Scientist: The target is HypA, a bacterial hydrogenase maturation factor. Its site combines helices, an exposed strand and loops, and the binder is a 94-residue minibinder.

Target: MHELSVTENILQITLKHAQQAGAKSVTDVHLVIGELSSIIDDSVQFYWDMITENTICQSAQLHFTRIPAKMLCQNCKQEFTIEHGPIPCPSCGSVNLRVIQGEEFWVDSIEIQKEE

Starting binder: GRARVPIPEEDRDALLAQLRLPIRINVVPRDGGAEVYVLVIRRRGRESSPRFAPLRARSRELVERVRRLAREAQALQAADDLDALIARLREAAQ

Here is the predicted structure of the unmutated complex.
């Protein structure tokens, strides 16, 4: 349900901008997704295939660009990536951390085919 | 002809507002038990308020209790009060 609603909004954004640009069809949709987001690529793809039928997006390819999770230690100012979940600062052990990357989720661009 | 159309920032905010509150858990083995690290991210529009909640659970049973509570909170989107959620997780780890 949550991914369906999100995928519907991706489609609405795509259609809005495709129509404004005079598109006959949409060929590609470029998504940026941070690793700290709750969005799963396969779930978005599943709903995308369902909801685009009989639209100008029907044959569009989704491209998922994942952004690694990155933390800033507020104590020692070191930055570090996290791969498997949260850890304390590897340099000083502090838990006073801020997320500086990994919360992204947007449609970055689309590619369209105009009437020739 | 083909064209690339960039999507303006204003449409990025619409998608970000729909994200569930992410809860991330890491369990690190320690001396016959585990340290459990919970990252809770609250989002209001483009602002985020991450809370890092290190917990110590001395037994597998306590670790599983913490995991279960965090999964339940994520599934119900019941993390409206981050301090209350963190306090419940700490209690579950005791």
């Amino acid at each position: 349900m949550h991914e369906l609603s999100v995928t519907e909004n991706i489609l609405q954004i795509t259609l809005k901008h495709a129509q404004q640009a005079g598109a006959k069809s949409v060929t590609d949709v470029h998504l940026v997704i941070g690793e700290l987001s709750s969005i799963i690529d396969d779930s978005v793809q599943f709903y995308w295939d369902m909801i685009t039928e009989n639209t100008i997006c029907q044959s569009a390819q989704l491209h998922f660009t994942r952004i690694p999770a990155k933390m800033l230690c507020q104590n020692c100012k070191q930055e570090f990536t996290i791969e498997h979940g949260p850890i304390p600062c590897p340099s000083c052990g502090s838990v006073n951390l801020r997320v500086i990357q990994g919360e992204e989720f947007w449609v970055d661009s689309i590619e369209i085919q105009k009437e020739e | 002809g083909r064209a690339r159309v960039p999507i303006p920032e204003e449409d990025r905010d619409a998608l970000l507002a729909q994200l569930r509150l992410p809860i991330r858990i890491n369990v690190v083995p320690r001396d016959g038990g585990a340290e459990v690290y919970v990252l809770v991210i609250r989002r209001r529009g483009r602002e985020s308020s991450p809370r890092f909640a290190p917990l110590r659970a001395r037994s597998r049973e306590l670790v599983e209790r913490v995991r279960r509570l965090a999964r339940e909170a994520q599934a119900l989107q019941a993390a409206d009060d981050l301090d209350a959620l963190i306090a419940r997780l700490r209690e579950a780890a005791q």

How do they meet?

Colleague: Every structure and effect here is predicted, and none is measured. The binder's first strand pairs with target residues D108 to K114, its first helix lies against target I13, F105 and W106, and its sheet covers target L36, P86 and V99.

Scientist: Taking that binder as the working design, does N26→L/F52→W reduce its affinity?

Colleague: Yes, predicted affinity falls. Binder N26 hydrogen-bonds to the backbone of target P86, which leucine's side chain cannot do, and binder F52 fits against target P86, I87, V95 and L97. The variant has no reliable pose, so either change could be responsible.

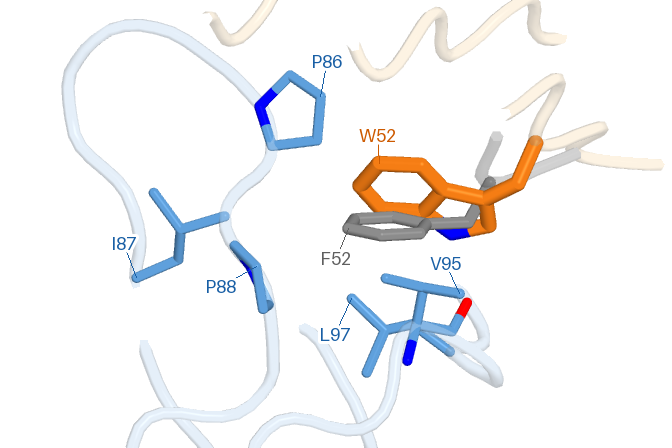
Binder F52→W beside target P86, I87, V95 and L97, with the old side chain gray, the new one orange and target residues blue. In every panel, a dashed line is a polar contact in that particular model; the text follows the consensus of the predictions, so the two can differ.

Scientist: Does L16→Y/I41→E hurt binding?

Colleague: Yes, predicted binding suffers badly. Binder L16 rests on target F105, and binder I41 on target L36. Extra bulk and a charge may disrupt these nonpolar contacts, though the variant's placement is uncertain.

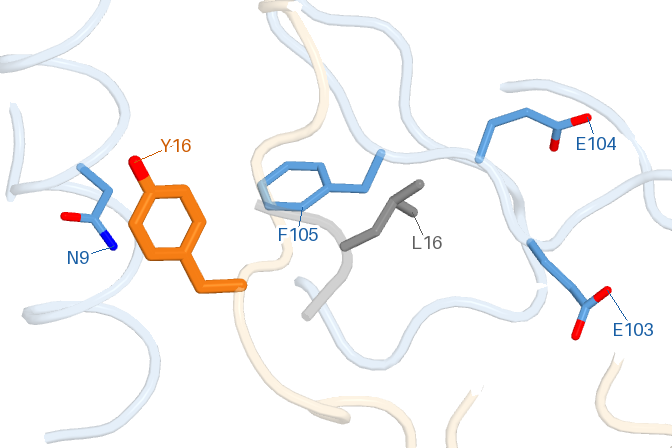
Binder L16→Y, laid onto the earlier pose, near target N9, E103, E104 and F105.

Scientist: What is the net effect of P6→F/I7→W?

Colleague: Essentially none is predicted. Binder F6 leans on target S109, which proline only grazed. Binder W7 reaches target I110 but loses isoleucine's backbone hydrogen bond to target D108, so gains and losses may cancel.

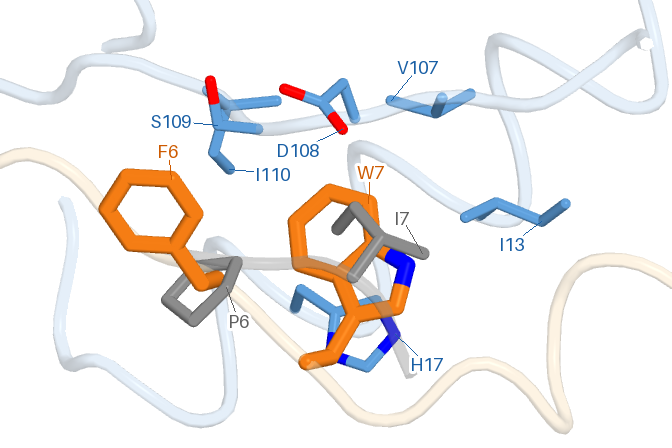
Binder P6→F/I7→W with target I13, H17 and V107 to I110.

Scientist: Does R12→L/N26→I weaken the interaction?

Colleague: Yes, the modelled interaction weakens greatly, leaving no dependable pose. Nonpolar replacements can supply neither binder R12's salt bridge to target D108 nor binder N26's hydrogen bond to target P86, which plausibly explains the loss.

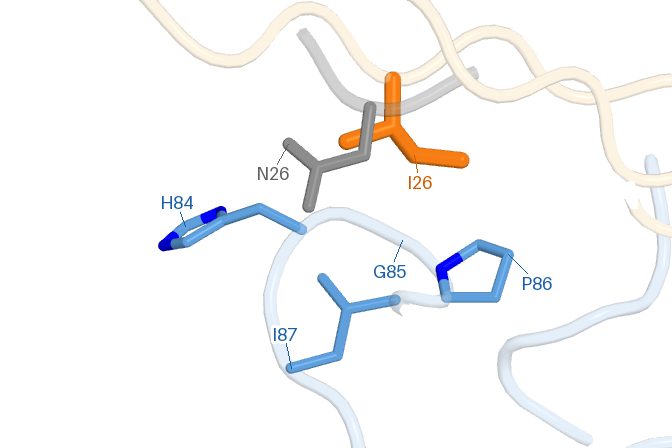
Binder N26→I beside target H84 to I87.

Scientist: Does P6→A/P22→L reduce affinity?

Colleague: No, it raises predicted affinity, and this becomes the working design. In the binder's second strand, P22 touched target L36, whereas L22 meets target S37 and E103. Binder A6 remains peripheral, while binder Q18 gains a hydrogen bond to target S5. Removing prolines may let both strands settle better.

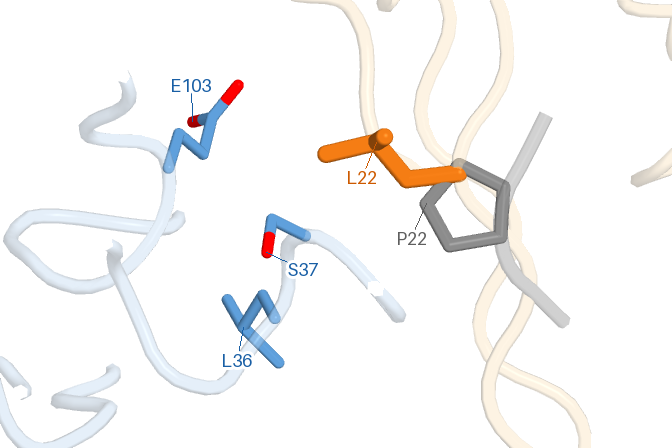
Binder P22→L with target L36, S37 and E103.

Scientist: Does N26→Y/F52→W hurt binding?

Colleague: Yes, it is predicted to hurt. Binder Y26 still touches target G85 and P86 but loses the hydrogen bond. Binder W52 gains one to target V95's backbone while giving up target I87 and P88. Larger rings seem to fit this loop less well.

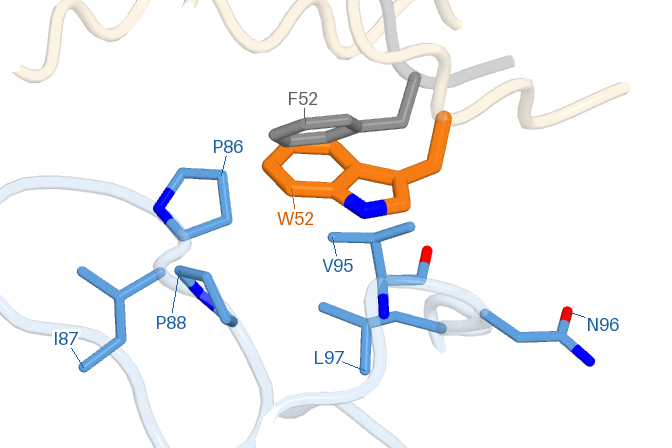
Binder F52→W among target P86 to P88 and V95 to L97.

Scientist: What is the net effect of R20→L/L22→P?

Colleague: A net loss in predicted binding. Binder position 20 has no lasting contact either way, while restoring proline at 22 trades target S37 and E103 for a faint touch on L36. That points toward leucine mattering at 22, without isolating it.

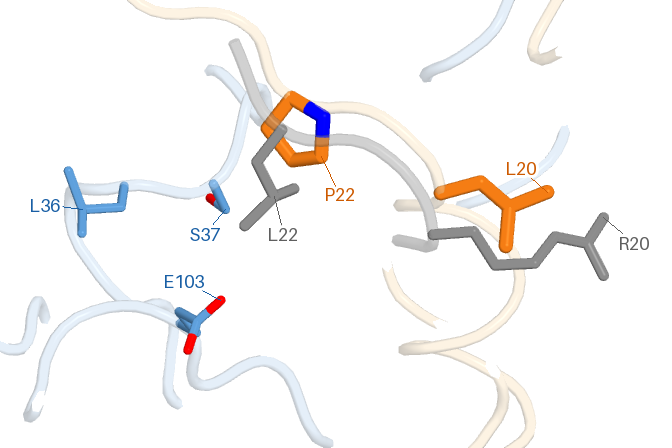
Binder R20→L/L22→P with target L36, S37 and E103.

Scientist: Does L19→P/Q74→E weaken the interaction?

Colleague: No, the computed interaction is essentially unaffected. Binder position 19 lets go of target I39 and F105, and position 74 of target S38. New backbone hydrogen bonds from binder R12 and A14 to target V107 and F105 may compensate.

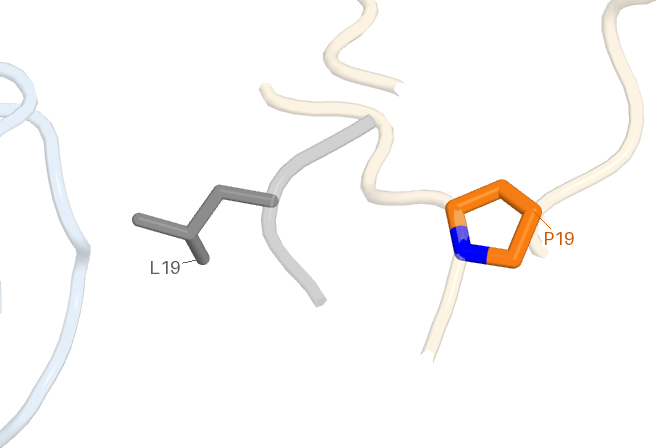
Binder L19→P, with the old binder laid onto the new pose and no target residue close enough to draw.

Scientist: Does R2→Y/P8→K reduce affinity?

Colleague: No, expected affinity stays about level. Binder R2's salt bridges to target D28 and E111 give way to tyrosine's hydrogen bond and packing with E111. Binder K8 keeps proline's contact with target H17 and adds a backbone hydrogen bond, perhaps offsetting the loss.

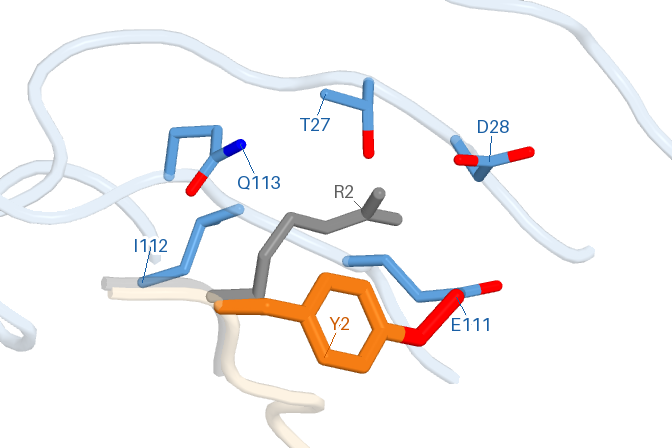
Binder R2→Y near target T27, D28 and E111.

Scientist: Does V5→Y/Q18→H hurt binding?

Colleague: No, predicted binding is essentially unchanged. Binder Y5 keeps the backbone pairing with target I110 and reaches target A21. Binder H18, like glutamine, hydrogen-bonds to target N9. Preserving those bonds may be enough.

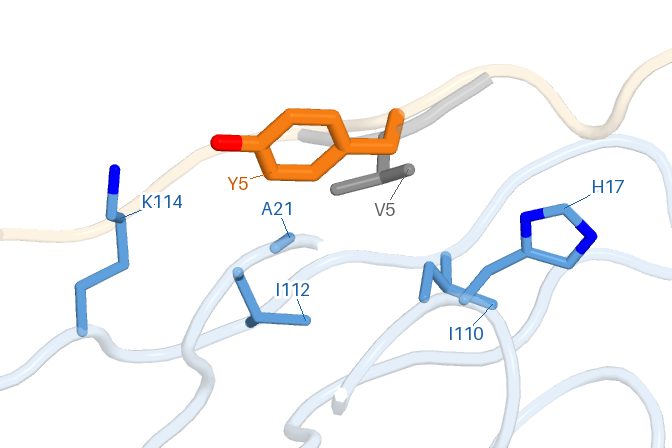
Binder V5→Y with target A21, I110 and I112.

Scientist: What does R2→K/Q77→M do overall?

Colleague: It has no net effect on modelled binding. Binder M77 touches target H2 as glutamine did. Binder K2 loses arginine's salt bridges to target D28 and E111, again suggesting they are dispensable.

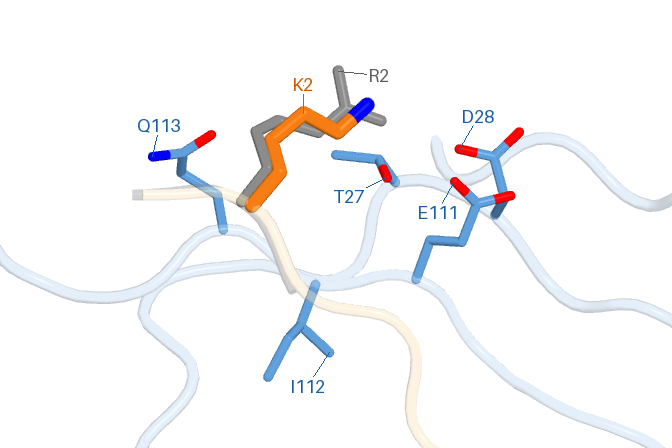
Binder R2→K near target T27, D28 and E111.

Scientist: Does R4→L/L19→I weaken the interaction?

Colleague: No, the predicted interaction holds about steady. Binder L4 loses a hydrogen bond to target S109 but still lies against S109 and E111. Binder I19 retains target I39 and F105, as suits a similar nonpolar side chain.

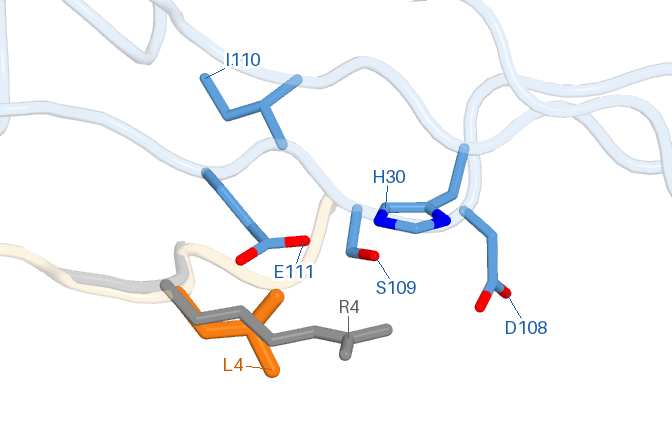
Binder R4→L beside target H30, S109 and E111.

Scientist: Does Y37→I/I41→M reduce affinity?

Colleague: Yes, it reduces computed affinity. Binder I37 still meets target P86 and P88, and binder M41 adds target L36 to V99 and E103, so these contacts don't explain the drop. Elsewhere, binder Q18 loses its bond to target S5 and binder L22 shifts partners, which might contribute.

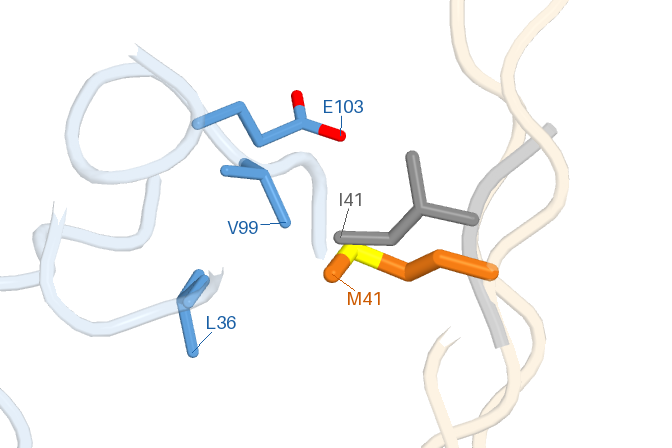
Binder I41→M with target L36, V99 and E103.

Scientist: Does D11→N/L39→P hurt binding?

Colleague: Yes, predicted binding drops sharply, and no trustworthy pose emerges. Asparagine lacks the charge for binder D11's salt bridge to target K16. Binder L39 nestles against target L36, M71 and P86, and proline could distort its strand.

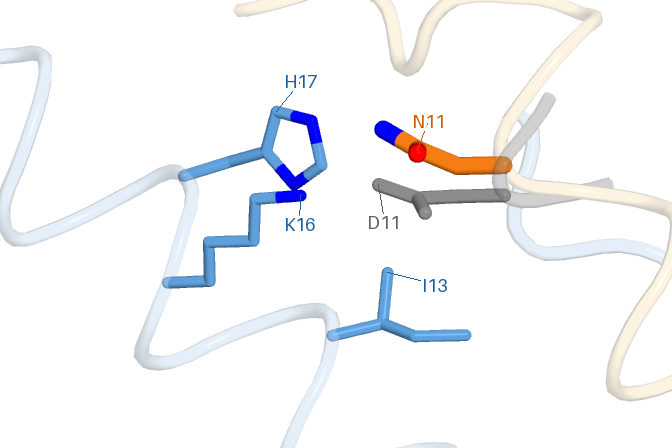
Binder D11→N beside target I13, K16 and H17.

Scientist: What is the net effect of L39→S/R43→I?

Colleague: A large predicted loss, with the binder's placement unresolved. Small, polar serine probably cannot replace binder L39 against target L36, M71 and P86, and isoleucine cannot reproduce binder R43's salt bridge to target E103.

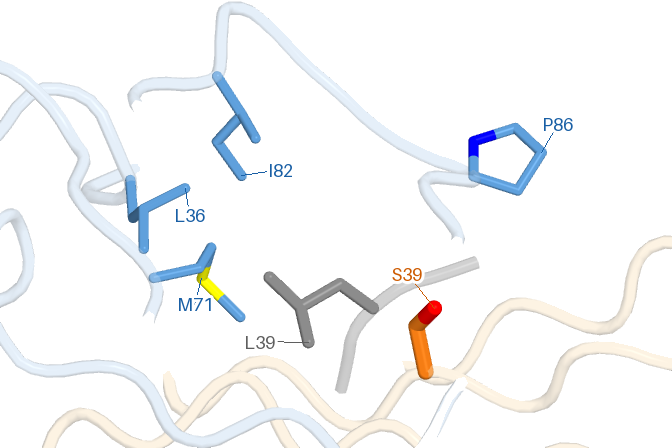
Binder L39→S among target L36, M71, I82 and P86.

Scientist: Does R24→H/Q74→E weaken the interaction?

Colleague: No, the predicted interaction tightens, and this becomes the working design. Binder R24 hydrogen-bonded to target E35's backbone; the shorter H24 bonds to target L36's instead, still lying against L36 and P86. Binder E74 leaves target S38 and only brushes M1. Histidine may fit more snugly, but neither change appears alone.

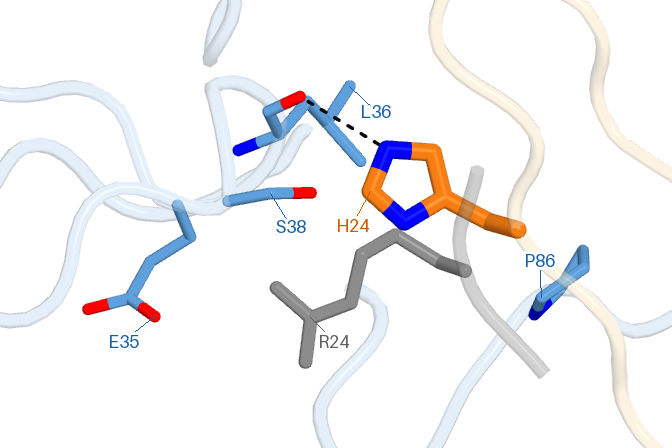
Binder R24→H with target E35, L36, S38 and P86.

Scientist: Does I7→G/D11→R reduce affinity?

Colleague: Yes, predicted affinity declines. Binder G7 keeps the backbone bond to target D108 but loses isoleucine's packing, including against target H17 and V107. Binder R11 still bonds to target H17, but replaces the salt bridge to target K16 with a like charge. Both could cost binding.

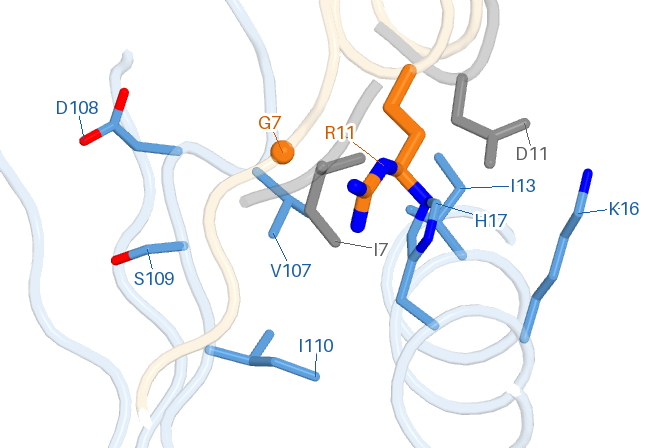
Binder I7→G/D11→R with target I13, K16, H17, V107 and D108.

Scientist: Which design is best overall?

Colleague: The one carrying P6→A/P22→L/R24→H/Q74→E, predicted to bind far better than the start, with a confidently modelled interface.

Its sequence: GRARVAIPEEDRDALLAQLRLLIHINVVPRDGGAEVYVLVIRRRGRESSPRFAPLRARSRELVERVRRLAREAEALQAADDLDALIARLREAAQ

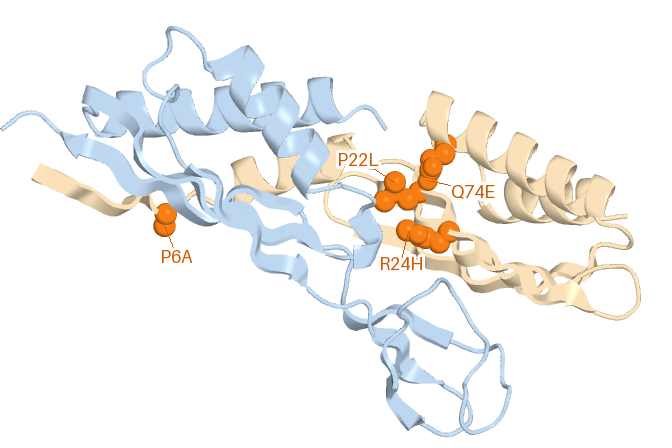
The whole final complex, with the target pale blue, the binder pale orange and side chains differing from the start as orange spheres.

Scientist: So what does this target want from a binder?

Colleague: The predictions favor a strand paired with the target's exposed edge, with latitude in side chains at binder positions 2, 4, 5 and 6. They favor nonpolar packing from binder 7, 15 and 16, an acid at 11 facing target K16, and arginine at 12 facing target D108.

On the binder's sheet, they favor leucine at 22, histidine at 24 and asparagine at 26, the latter two bonding to target backbone. Binder Y37, L39, I41 and F52 cover the nonpolar surface around target L36 and P86, while binder R43 pairs with target E103.

They disfavor variants with proline at binder 22 or 39, serine at 39, charge at 41, or a lost hydrogen bond at 26. Because the changes come in pairs, each single-position preference remains an inference.